The surface this binder covers takes in the target's N-terminal strand, the loop after it, one face of a helix and a short stretch near the C-terminus. The target is a heavy metal-binding domain-containing protein from Betaproteobacteria, and the binder is a 118-residue nanobody. All structures and binding effects here are predicted by computer, with nothing measured at the bench.

Target sequence: MLLITTPALPEGLVVKKAWSLVSVTQAIQISRKTVAQSLGGLFTGTNDRDEFKEALRDLAAKAPAQANAITGIQSSSTSQQFANGTFLYLTLIGTPVFYEERKE

Starting nanobody: QVQLVESGGGLVQPGGSLRLSCAASGFTFSNADMNWYRQVPGQGLEWVTSILYNGLPIYADSVKGRFTVSRDNPKSTVSLQMNSLKPEDTGVYYCMARDAYDPDGMHWGQGTQVTVSS

Predicted starting complex, target first:
């Protein structure tokens, strides 16, 4: 399944069917020291990319079985402080489609 | 154990070129769609390009004509030639593999830093 952040499929691919939007929200408990680093897209190899990658996997799992791509993937994030910790909320949204290669 | 290892990142001036490589192991490479994503500071993860298992390359509009993706199935590698680089191409580039026959087959490399700065 293709997972793309552009609103349309690239040239050479033709959408045959589209479905309603799918979304996922990941709530991640984080320390105060890492909140801004997590939101800023840190370049450490230990934890700063796992949230996006897990969210992409979860988003792909919400697509209809017939879909072979999700287009227009957008992300947003925010942090909120609660009694049990500070949480980063990462939301992904996208449009599942079924595409075919364009025939000549 | 599935491994993807990116290399070839670095610092380059605007208008310059870099060639990224992704070495894969631990799965049937010829069955996988290979993908490049980038993480730009202050933004989410952005899809850059893919090369499907059948060799069809596809590009985001922002890189089409400047970037060329290719694969070498015997060597289990995917390459990304980046030409006419711009400051907005700065970020960490990730290789990602999707195995068409394994629904849990989403695997990521550690990333390689590309910095385009004058």

Numbering is sequential along each chain, with no antibody scheme applied. At the start, the nanobody's framework does much of the work. Its Y37 and W47 hydrogen-bond to target L3 and T5, its K64 forms a salt bridge with target E11, and its L45, Y94 and W108 lie against the helix. Each round applies script-chosen substitutions to the best design so far, the incumbent, and is judged against it.

Round 1 tries R98D in CDR3, where the arginine only grazes target M1 and A60. As a result, predicted affinity decreases sharply. The variant has no reliable bound pose. Such light contacts don't explain the loss, though the charge reversal may unsettle the loop in this particular sequence.

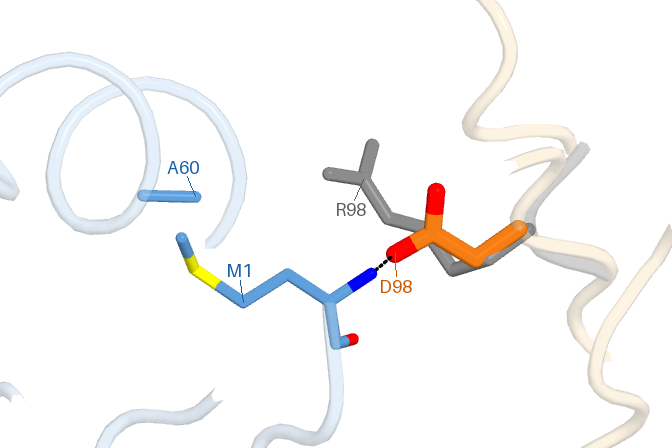
R98D beside target M1 and A60, with the old side chain gray, the new one orange and target residues blue. In every panel, a dashed line is a polar contact in that particular model; some don't hold up in repeat predictions, and the text doesn't count them.

Round 2 tries D33I in CDR1, replacing an aspartate with no consistent target contact. The effect on modelled binding is strongly negative. The binder cannot be placed with confidence, perhaps because the aspartate helps shape its own binding face.

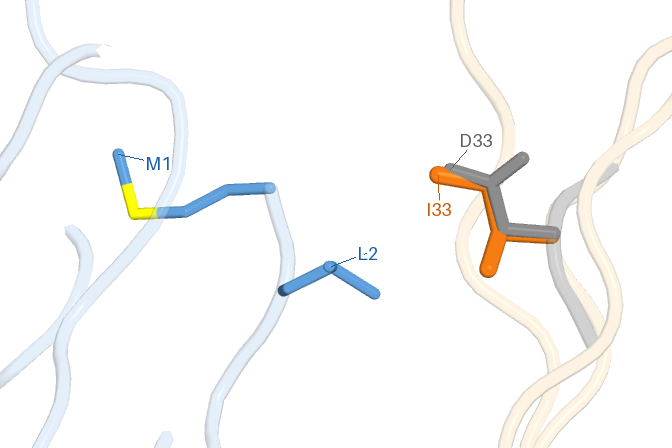
D33I laid onto the earlier design's pose, near target M1 and L2.

Round 3 tries Y101D in CDR3, where the tyrosine has no lasting contact with the target. What it produces is tighter predicted binding, and this becomes the incumbent. The aspartate makes no steady contact either, but binder M106 now reaches target L3. The benefit is presumably indirect, through how CDR3 sits.

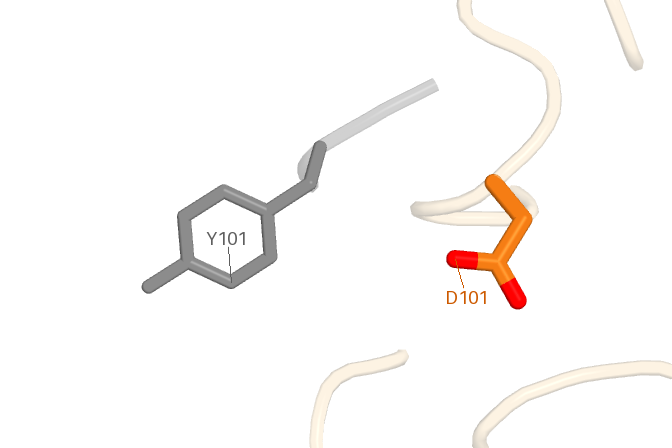
Y101D with the old binder laid onto the new pose and no target residue close enough to draw.

Round 4 tries I58Y in CDR2, where isoleucine rests against target L2, P10 and L13. Were the binder to take it on, the expected result would be a large loss of binding. No convincing complex emerges, and the likely reason is that this hydrophobic patch lacks room for a long, hydroxyl-tipped ring.

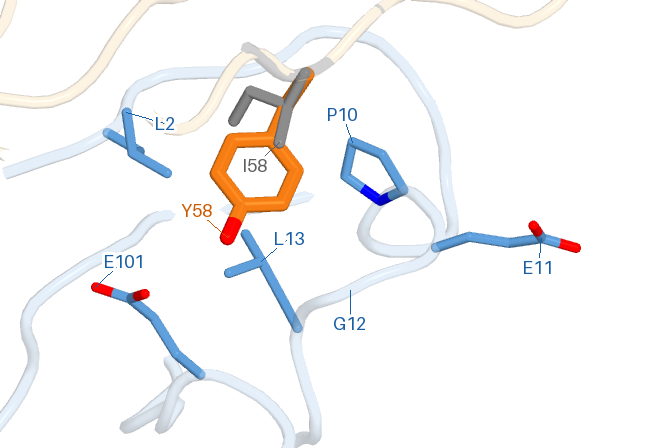
I58Y laid onto the earlier design's pose, among target L2, P10, E11, G12, L13 and E101.

Round 5 tries I58V, shortening the same side chain against target L2, P10 and L13. With valine on the binder, computed binding is up, and the substitution is kept. Valine holds target P10 and L13 but lets go of L2, while binder W47 loses target T6 and binder M106 loses target L3. Lost contacts don't explain a gain, but the smaller residue may seat more comfortably.

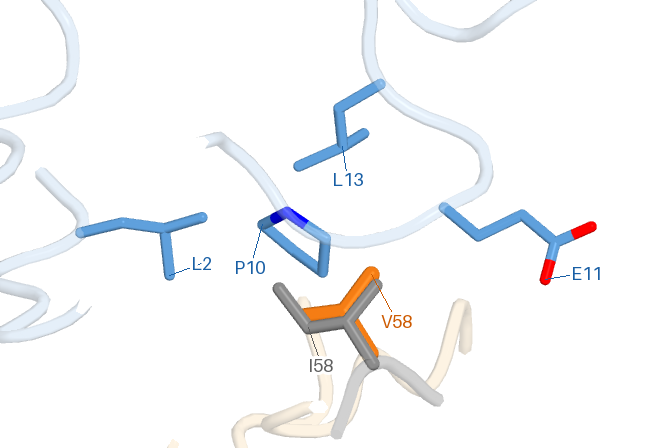
I58V with target L2, P10, E11 and L13.

Round 6 combines V58Y, R98F and M106L. The valine sits on target P10 and L13, the arginine brushes M1 and A60, and the methionine leans on R57. As a result of the three, predicted affinity falls steeply. There is no dependable pose to inspect. Tyrosine at 58 is a suspect after round 4, but the blame can't be divided.

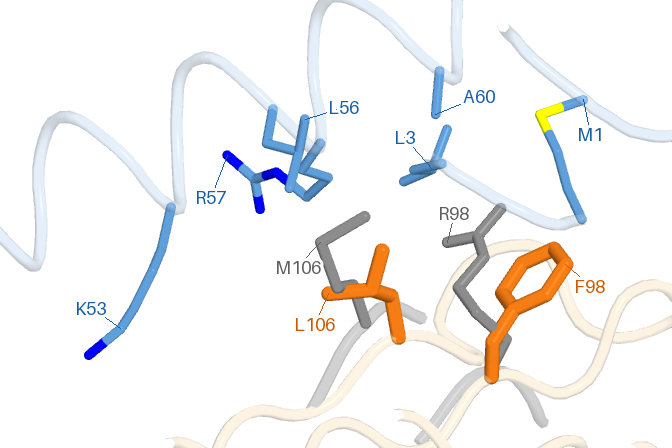
M106L and R98F laid onto the earlier design's pose, near target M1, L3, R57 and A60.

Round 7 combines D33N, S50N and Y59R, at residues that lightly touch target M1, L2 and P10, respectively. Their effect on computed binding is heavily negative. The variant finds no clear placement, and no single substitution can be held responsible.

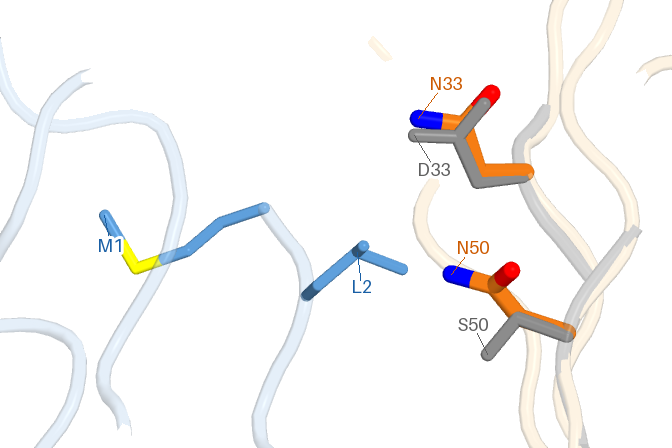
S50N and D33N laid onto the earlier design's pose, beside target M1 and L2.

Round 8 combines N54S, R98D and M106F. The asparagine hydrogen-bonds to target E101, the arginine skims M1 and A60, and the methionine contacts R57. What the set produces is tighter modelled binding, so all three join the incumbent.

Binder S54 keeps the bond to target E101, which binder L52 now also touches. D98 hydrogen-bonds to the backbone of target M1, and F106 spreads across target L3, R57 and A60. A phenyl ring plausibly suits this spot between strand and helix, where arginine's aliphatic stem adds to the nonpolar surface, but the credit belongs to the group. Notice that R98D alone fares badly in round 1, so its effect seems to depend on the surrounding sequence.

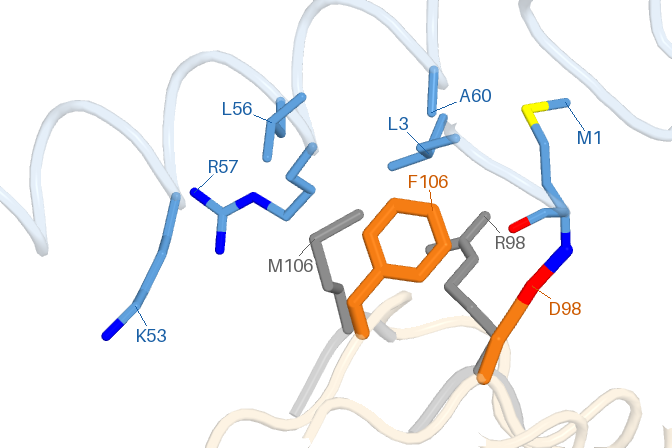
M106F and R98D with target M1, L3, K53, L56, R57 and A60.

Round 9 tries L56F in CDR2, where the binder's leucine lies against target E101. Were the binder to adopt it, the predicted result would be a loss of binding. The ring keeps E101 and adds target G12 and L13, so the contacts alone don't account for this. Fitting the extra bulk may cost more than it returns.

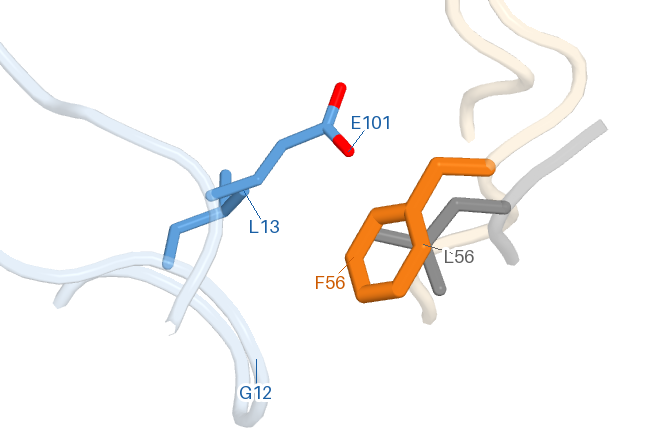
Binder L56F with target G12, L13 and E101.

Round 10 tries M96Y at the base of CDR3, where methionine just reaches target L3. With tyrosine there, computed binding is far down against the incumbent. Contact with L3 stays marginal, and binder D98 gains packing against target M1. Neither explains the drop, though the rigid ring might crowd neighbouring binder residues.

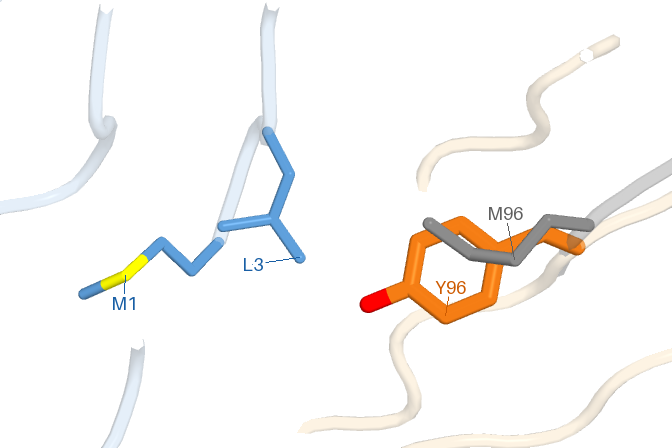
M96Y with target M1 and L3.

Round 11 combines S50F, L56H and F106N. The serine grazes target L2, the leucine rests on E101, and the phenylalanine covers L3, R57 and A60. As a result of these substitutions, expected affinity decreases greatly. No trustworthy pose remains. Putting a small polar amide on a largely nonpolar patch could hurt, but so could either other change.

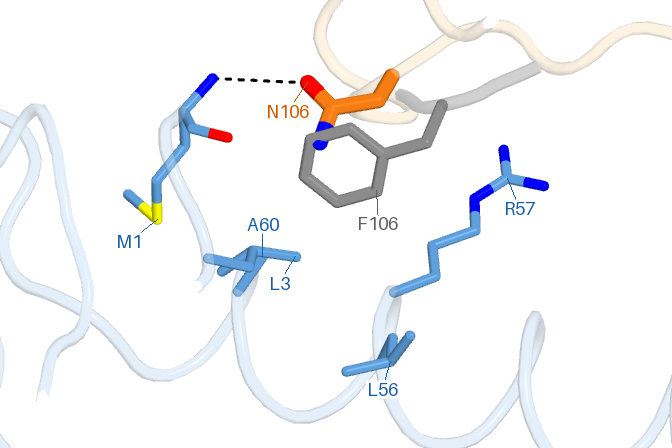
F106N with target M1, L3, L56, R57 and A60.

Round 12 tries S50F alone, at the CDR2 serine that brushes target L2. The effect on predicted binding is strongly negative. Again there is no secure placement, so this substitution could by itself account for round 11. A faint contact need not mean there is room to spare.

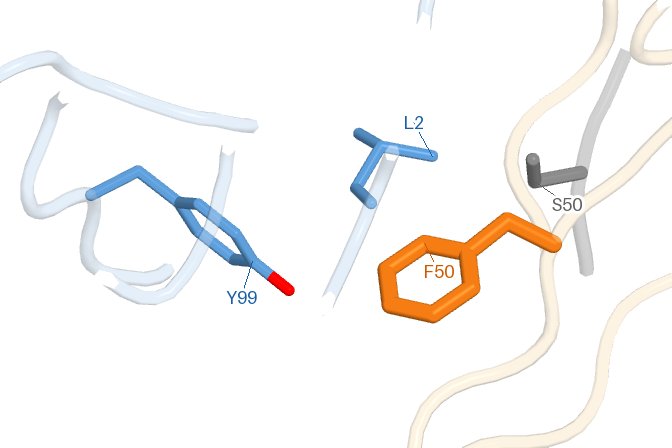
S50F with target L2 and Y99.

Round 13 tries D98Q, replacing the aspartate bonded to the backbone of target M1. What it produces is essentially unaltered binding in the model, and the incumbent stays. Glutamine keeps the hydrogen bond and adds packing against M1, which suggests that a negative charge isn't required here.

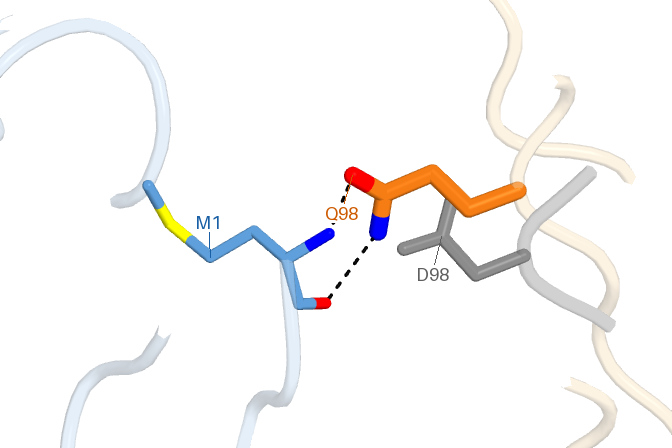
D98Q with target M1.

Round 14 tries L52Y in CDR2, where the leucine now sits against target Y99 and E101. Were the binder to take this on, the computed result would be a major loss of binding. The complex is no longer reliably modelled, possibly because a long, flat ring can't fit where the branched leucine does.

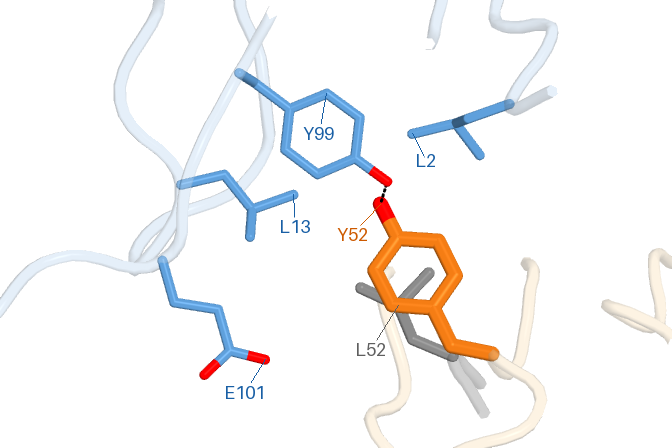
L52Y with target L2, L13, Y99 and E101.

Round 15 tries S50V, a modest enlargement of the serine at the edge of target L2. With valine at this position, predicted binding is far below the incumbent's. No credible pose results. Either the space is too tight even for valine, or the serine's hydroxyl matters.

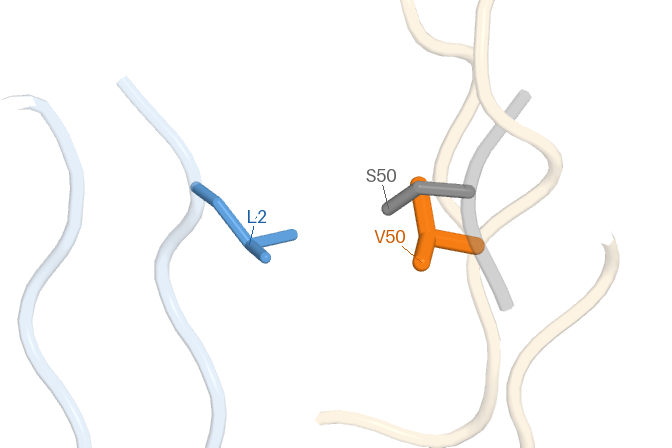
S50V with target L2.

Round 16 tries S50W at the same serine, with its slight touch on target L2. As a result, modelled affinity drops sharply. The binder has no well-defined placement, consistent with a site that lacks room for larger side chains.

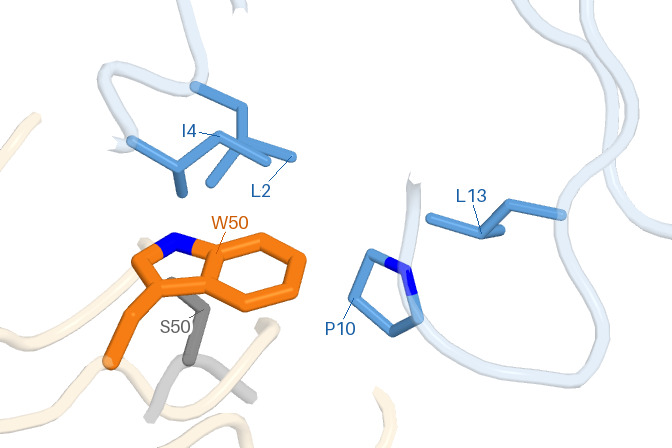
S50W with target L2, I4, P10 and L13.

Round 17 tries L52D, replacing the leucine that contacts target Y99 and E101. The effect on expected binding is severely negative. No firm pose is found. Aspartate probably gives up nonpolar packing while placing a negative charge beside the target's glutamate.

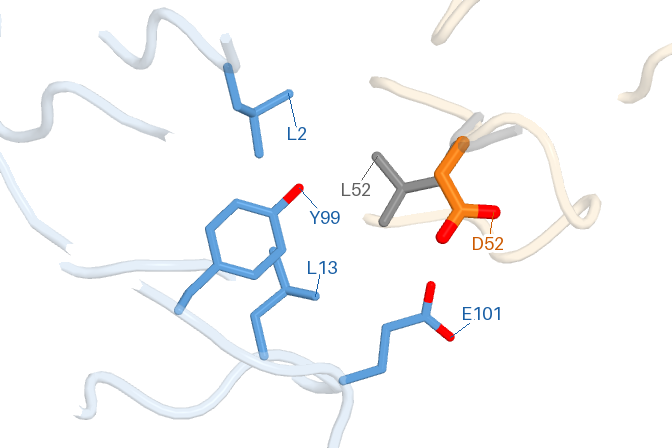
L52D laid onto the earlier design's pose, near target L2, L13, Y99 and E101.

The best design overall is the incumbent from round 8, carrying N54S, I58V, R98D, Y101D and M106F. It is predicted to bind far better than the start, and its interface is modelled with confidence.

Final sequence: QVQLVESGGGLVQPGGSLRLSCAASGFTFSNADMNWYRQVPGQGLEWVTSILYSGLPVYADSVKGRFTVSRDNPKSTVSLQMNSLKPEDTGVYYCMADDADDPDGFHWGQGTQVTVSS

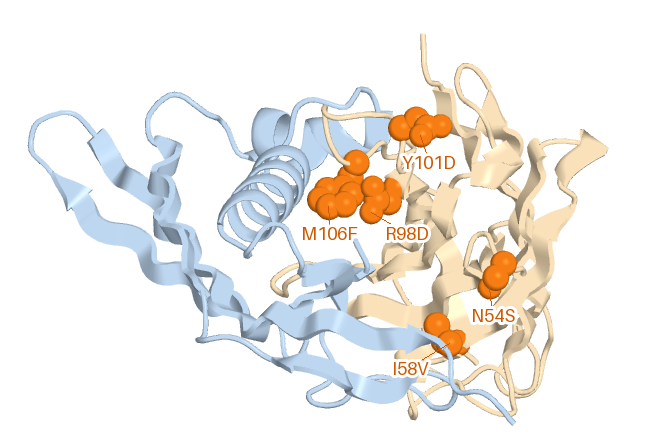
The whole final complex, with the target pale blue, the binder pale orange and side chains that differ from the start as orange spheres.

Against this target, the predictions favor a binder that lays its framework across the N-terminal strand and the helix. Binder Y37 and W47 supply backbone-directed hydrogen bonds, K64 pairs with target E11, and L45, Y94 and W108 cover target F52, K53 and L56. These framework positions are never varied, so their importance is inferred from the structure.

In CDR2, the predictions favor compact aliphatic residues: valine at 58 against target P10 and L13, and leucines at 52 and 56 against the C-terminal stretch. A small polar residue at 54 bonds to target E101. In CDR3, they favor phenylalanine at 106 over target L3, R57 and A60, together with aspartate or glutamine at 98 for the M1 backbone, although the gains at 54, 98 and 106 are never separated. Aspartate is preferred to tyrosine at binder 101, despite making no steady contact.

The changes to avoid are aromatic rings at binder 52, 56, 58 and 96, an acid at 52, anything larger than serine at 50, and probably replacement of D33. Residues that hardly meet the target can still be essential to predicted binding, and added contact does not always improve it.